Shaping a nanobody against MarR

A histidine, flanked by a cysteine and a lysine, sits where a helix gives way to a loop in our target, the regulatory protein MarR from Clostridia. The binder is a 112-residue nanobody, numbered sequentially along its chain. Nothing here is measured: every structure and outcome is computed.

Target: MLNKRQIMIELDGLFQKVVKEENCQFKELLHENITPAQFMLLKLICHKAECKAADIAQILEVSPAAATNMLERLYKNGWIERGRSEKDRRVVWLKLTPSGKELLTDVEARRIDLMLERFKNVTEEEMVFIKKIFLNVLNNMKPD

Starting nanobody: EVQLVESGGGLVQAGGSLRLSCVASGINFDKGLMAWYRQPPGNERDWVATIYRGDTTYADSVKGRFTVSRDNAKNTLYLQMNSLEPEDTATYYCWDYFFDIWGQGTLVTVSS

A model of the two together, with the target as the first chain:
Amino acid sequence: MLNKRQIMIELDGLFQKVVKEENCQFKELLHENITPAQFMLLKLICHKAECKAADIAQILEVSPAAATNMLERLYKNGWIERGRSEKDRRVVWLKLTPSGKELLTDVEARRIDLMLERFKNVTEEEMVFIKKIFLNVLNNMKPD
Amino acid sequence: EVQLVESGGGLVQAGGSLRLSCVASGINFDKGLMAWYRQPPGNERDWVATIYRGDTTYADSVKGRFTVSRDNAKNTLYLQMNSLEPEDTATYYCWDYFFDIWGQGTLVTVSS
Repeated sequence: MLNKRQIMIELDGLFQKVVKEENCQFKELLHENITPAQFMLLKLICHKAECKAADIAQILEVSPAAATNMLERLYKNGWIERGRSEKDRRVVWLKLTPSGKELLTDVEARRIDLMLERFKNVTEEEMVFIKKIFLNVLNNMKPD
Repeated sequence: EVQLVESGGGLVQAGGSLRLSCVASGINFDKGLMAWYRQPPGNERDWVATIYRGDTTYADSVKGRFTVSRDNAKNTLYLQMNSLEPEDTATYYCWDYFFDIWGQGTLVTVSS
């Protein structure tokens, strides 16, 4: 009969399908002229204290030119602000504007609402159980 | 640039208390999910506690004895450990979900 290995093969396939559908829904949520990459960059700037332009290239593992192009689009849309350090003019700091913060908050809230609709037939008890499973899986991960 | 540094570990007698600190550099501390893990000698890393915006959850083995909190002004995550038992002996790590980074750990030894 079915064993843990067979169940894991099925879960792996189902997980990949769910992620694919979530990415599709996320792109639809962002149809107001922001790409998933640009949205991820807003999140990075939000989460990184004292964010600098050099940090973006390093963290995303992209060329400095690619990072600059991504940042220019965010700046042109009014979602980030930037400046040069008076002590070292090679340093460019980054910060979300109020508009950028509002966009990030709004998109994240709408994403949660969409996920809640997809989980409408899943009970709260079942959601807590899934959370516990993921925490157990994280316990098995090795440190970097 | 993004870094976590744990401290506060040491040798303590069973029944005692200890408070661990995790100082975060380069992270907007109040925005993210963070957790404490521990690795007993010769064993795998175990989840201990998670904090997200003020919501906390704990592993069953530490509920009622351990409390996670944070001080956003100091960018510091705390783990208050009371009623320590020898089984709590481990290297304790703090973890940031968004950046998926770990500190280097701080060793806690609980002697009987």

Each candidate is built on the baseline, the best design so far, and compared with it. Substitutions are always in the binder. The starting design has no reliable placement on MarR.

The first candidate, F99->Y in CDR3, is flagged as down in predicted affinity. Neither version docks convincingly, so we cannot tie this to the added hydroxyl.

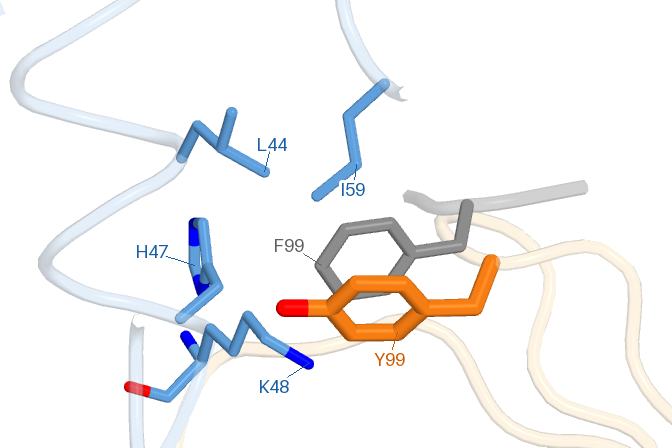
F99->Y near target L44, H47, K48 and I59, with the old side chain gray, the new one orange and target residues blue. In every panel, a dashed line is a polar contact in that particular model; only those that persist from model to model count as bonds in the text.

With G26->L in CDR1 and T57->Y in CDR2, predicted affinity decreases. Both add bulk, but the binder remains unplaced, leaving no contacts to interpret.

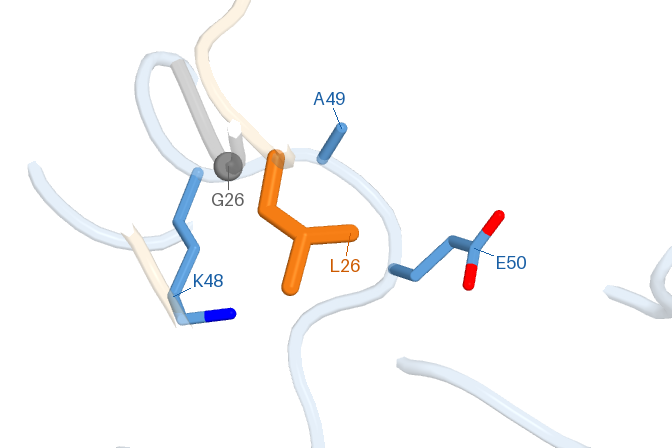
G26->L with target K48, A49 and E50.

Against the baseline, N28->Q in CDR1 with F99->H is predicted to give a poorer binder. The longer amide and smaller, more polar ring bring no dependable pose.

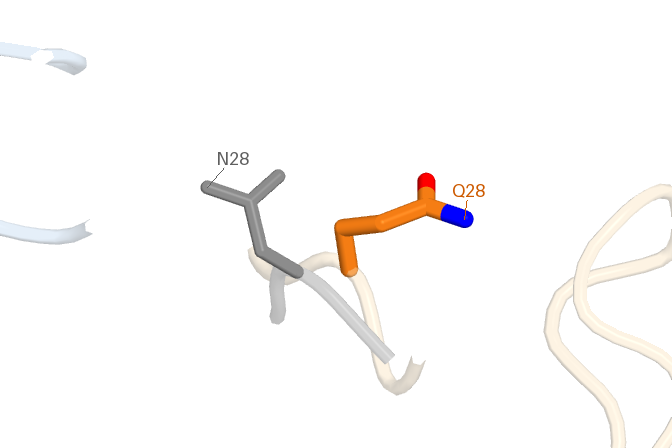
N28->Q, with the old binder laid onto the new pose and no target residue close enough to draw.

All told, the CDR1 candidate G26->E, K31->Y and G32->R is expected to bind more weakly. Its placement is uncertain too, and the three effects cannot be separated.

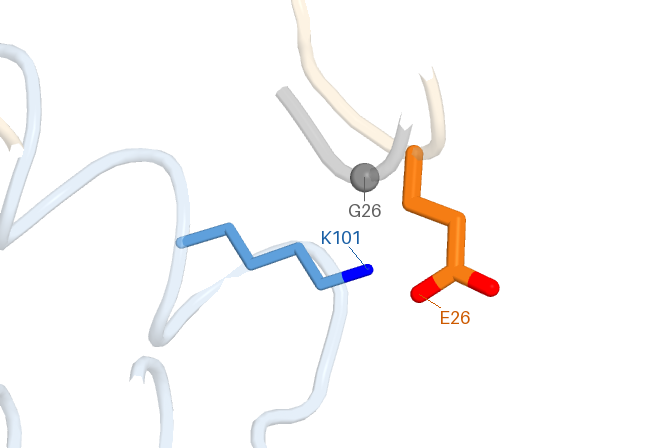
G26->E with target K101, the old binder laid onto the new pose.

The model says that I27->F in CDR1, with F98->G and F99->W in CDR3, likely diminishes binding. This redistribution of aromatic rings still yields no interface we can trust.

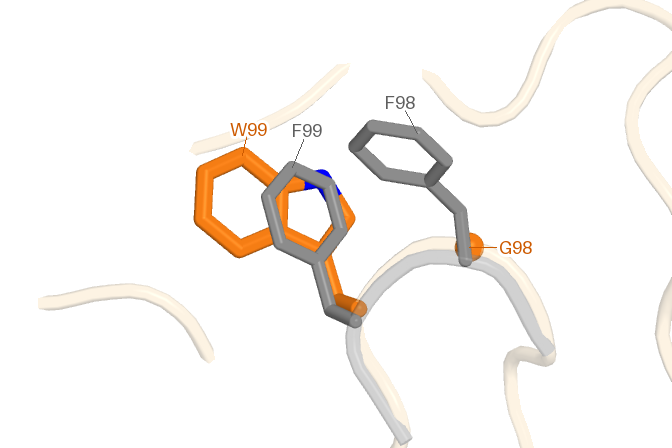
F98->G and F99->W, with the old binder laid onto the new pose and no target residue in range.

F99->L alone is predicted to make a looser binder. The position stays hydrophobic but loses its ring, and again there is no settled complex to explain why.

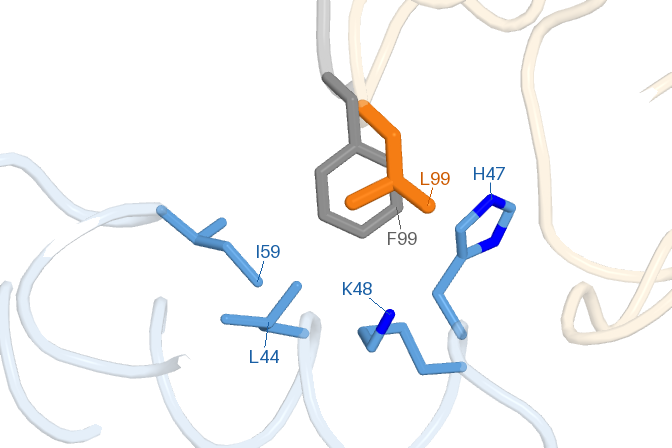
F99->L with target L44, H47, K48 and I59.

For K31->W in CDR1, predicted affinity is sharply up. A credible pose appears, with the tryptophan lying against target C46, H47, K101 and L104. The broad indole probably suits this patch because it can cover both the leucine and the hydrocarbon stem of K101, whose charge may have repelled the old lysine. This becomes the baseline.

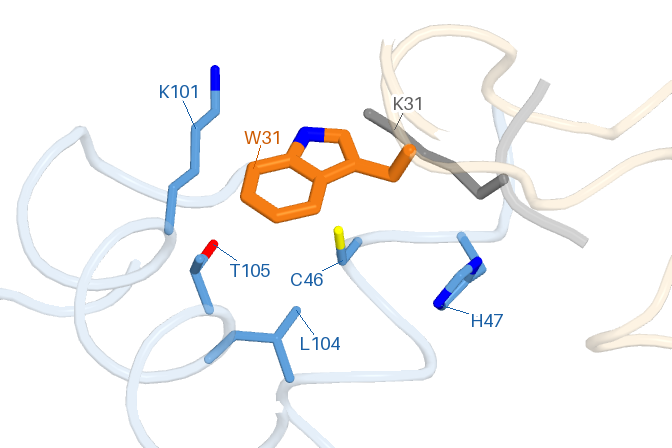
K31->W with target C46, H47, K101, L104 and T105.

With N28->D, plus Y52->F and R53->L in CDR2, predicted affinity falls steeply. In the baseline, binder N28 hydrogen bonds to the backbone of target C46 and H47, R53 bonds to target T105 and forms a salt bridge with E108, and Y52 just grazes E108. The candidate has no reliable pose. Aspartate lacks the amide's hydrogen bond donor and leucine cannot pair with a carboxylate, so either could be responsible.

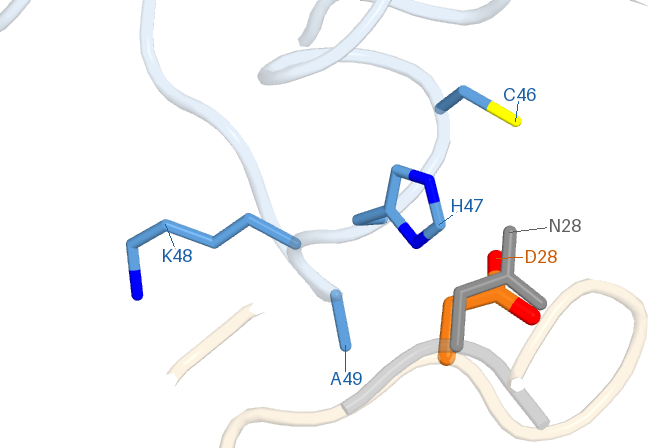
N28->D with target C46, H47, K48 and A49, the variant laid onto the earlier pose.

I27->L with F99->M is predicted to leave a much poorer binder. Binder I27 only brushes target H47 and A49, whereas F99 rests on H47 and K48. The pose dissolves, perhaps because flexible methionine replaces a flat ring poorly, though the change at 27 may contribute.

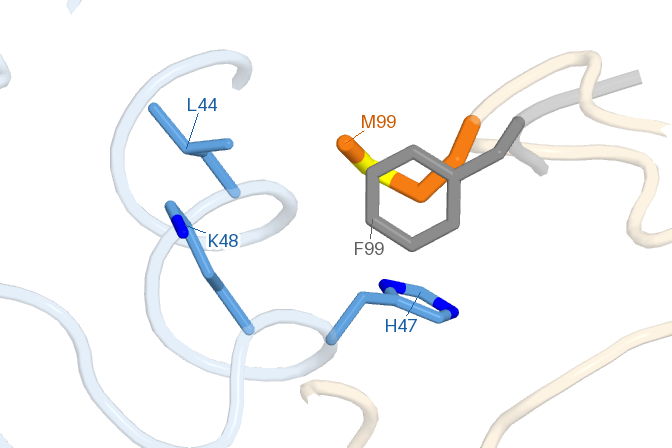
F99->M with target L44, H47 and K48.

Taken together, R53->S and, in CDR3, D100->K are expected to weaken binding. Serine loses the arginine's bonds to target T105 and E108. Binder D100 lightly touches target L138 and K142, but lysine holds no contact, possibly through charge repulsion. The nanobody shifts, gaining contacts with target K48, K142 and P143, while its W31 leaves C46 and K101 and its Y37 leaves L135.

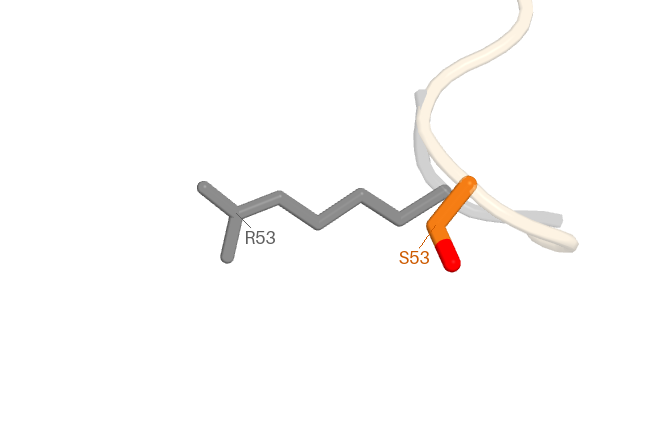
R53->S, with the old binder laid onto the new pose and no target residue nearby.

According to the model, G32->R diminishes binding greatly. The glycine just meets target H47, and with arginine the docking becomes unreliable. A long, positive side chain may be unwelcome so near target K48.

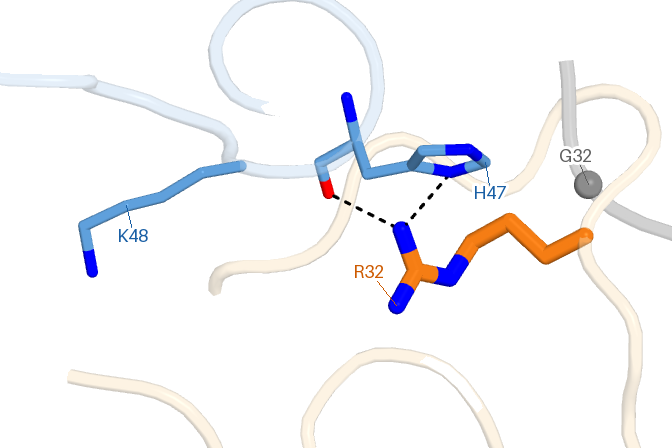
G32->R with target H47 and K48.

F98->L with F99->L likely makes the modelled complex looser. Binder L98 keeps the phenylalanine's contacts with target K43, L44 and H47 and adds M40, while L99 retains H47 but loses K48. Binder I27 and D96 also engage target H47, and framework W47 reaches target K131. More contacts need not mean a better fit, and I suspect the rings cover this surface better.

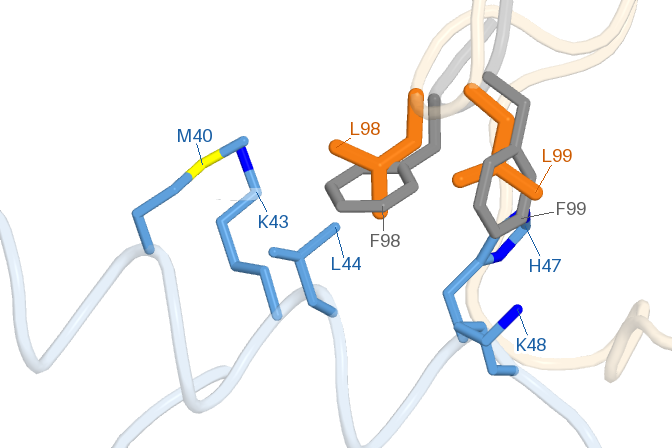
F98->L and F99->L with target M40, K43, L44, H47 and K48.

G32->F with R53->I registers a drop in predicted affinity. The phenylalanine settles against target H47, and binder N28 gains packing on C46, so position 32 can take some bulk. Isoleucine, however, gives up the bonds to target T105 and E108, which may outweigh those gains.

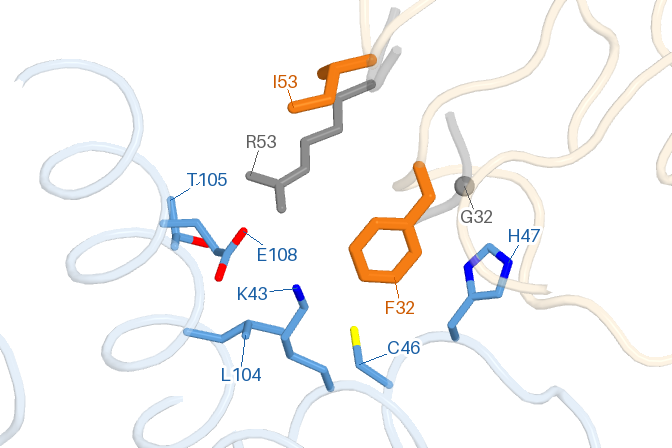
G32->F and R53->I with target K43, C46, H47, L104, T105 and E108.

For G26->F, predicted affinity decreases drastically. The glycine makes a main-chain hydrogen bond with target A49, and with phenylalanine no trustworthy pose remains. Such a bond needs no particular side chain, so the contacts alone do not explain the loss.

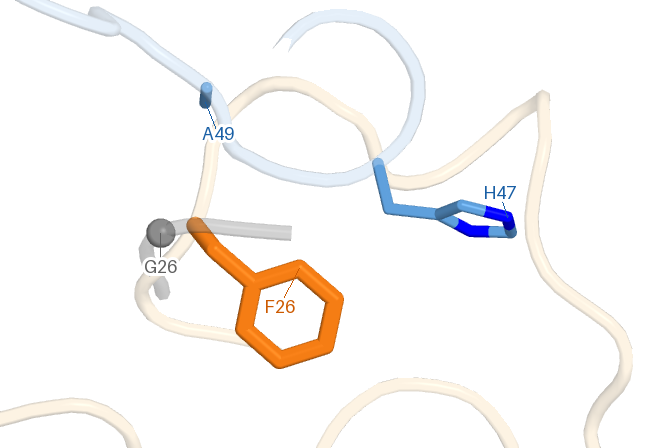
G26->F with target H47 and A49, the variant laid onto the earlier pose.

Relative to the baseline, W31->P, R53->D and D100->K are predicted to give a poorer binder. None of the new residues holds a steady contact. Proline cannot cover the tryptophan's patch, and aspartate brings a like charge toward target E108. The binder moves to touch target N139 and P143, while its Y37 and W95 leave L135 and its F98 leaves K43.

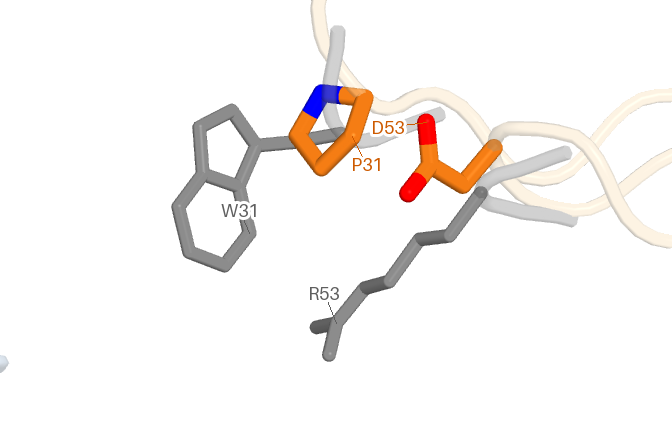
W31->P and R53->D, with the old binder laid onto the new pose and no target residue within reach.

Overall, G26->H with F99->W is expected to bind more strongly. Histidine preserves the main-chain bond to target A49, so glycine is not required there. Tryptophan keeps the phenylalanine's packing on target H47 and K48, extends to L44 and I59, and hydrogen bonds to the H47 backbone, although binder R53 loses its salt bridge to E108. The larger ring with its NH donor is the plausible source of the gain, but no candidate isolates it, and it also appeared in an earlier, weaker combination lacking W31. Both substitutions carry forward.

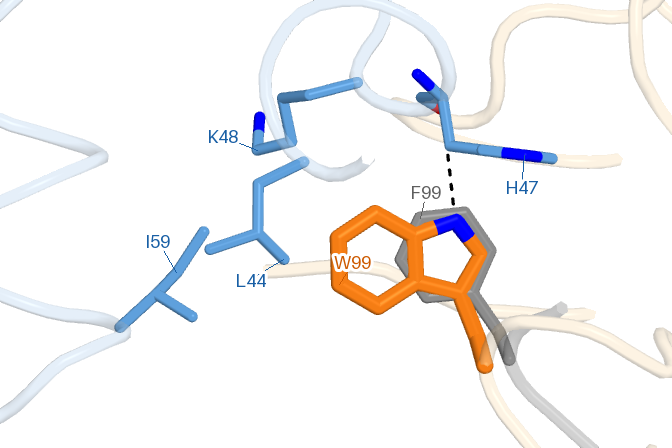
F99->W with target L44, H47, K48 and I59.

The model suggests that F29->A in CDR1, with W95->F and D100->N in CDR3, enhances binding. Position 29 has no steady target contact before or after, and F95 sits on target L135 as the tryptophan did. In this baseline, binder D100 makes a salt bridge and a backbone hydrogen bond with target K142. Asparagine keeps the hydrogen bond and trades the bridge for packing on L138. A neutral amide may sit more comfortably beside that leucine, but the credit cannot be divided. All three are kept.

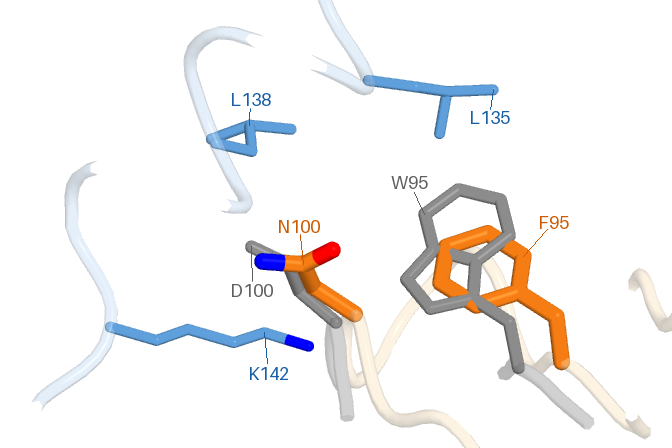
D100->N and W95->F with target L135, L138 and K142.

That last candidate is the best overall, carrying G26->H, F29->A, K31->W, W95->F, F99->W and D100->N. It is predicted to bind far better than the start, with moderate confidence in the interface.

Final nanobody: EVQLVESGGGLVQAGGSLRLSCVASHINADWGLMAWYRQPPGNERDWVATIYRGDTTYADSVKGRFTVSRDNAKNTLYLQMNSLEPEDTATYYCFDYFWNIWGQGTLVTVSS

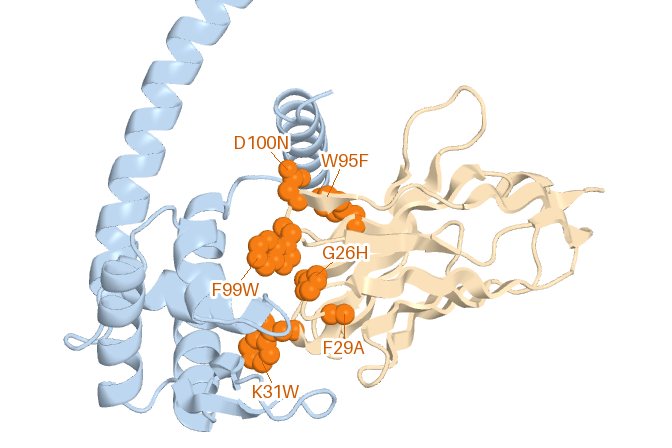
The whole final complex, with the target pale blue, the binder pale orange and side chains that differ from the start as orange spheres.

The predictions favor a binder that surrounds target H47 with aromatic rings and backbone hydrogen bonds. Tryptophan at binder position 31, covering target C46, K101 and L104, has the clearest support. In CDR3, they favor phenylalanine at 98 against target M40, K43, L44 and H47, and tryptophan at 99 reaching across to K48 and I59. Binder N28 supplies an amide for the target's C46 backbone, while H26 pairs main chain to main chain with A49. Toward the target's C-terminus, the binder's aromatic Y37 and F95 cover L135, its neutral N100 meets L138 and K142, and its acidic framework E44 pairs with K132.

The clearest things to avoid are arginine at binder position 32 and phenylalanine at 26. Aliphatic replacements for the rings at 98 and 99, lysine at 100 and changes to N28 also look unfavorable, though that evidence comes from combinations or unplaced designs. Every candidate replacing binder R53 is predicted to be weaker too, but each carries other changes and the salt bridge to target E108 is absent from the final design, so the case for arginine there remains tentative.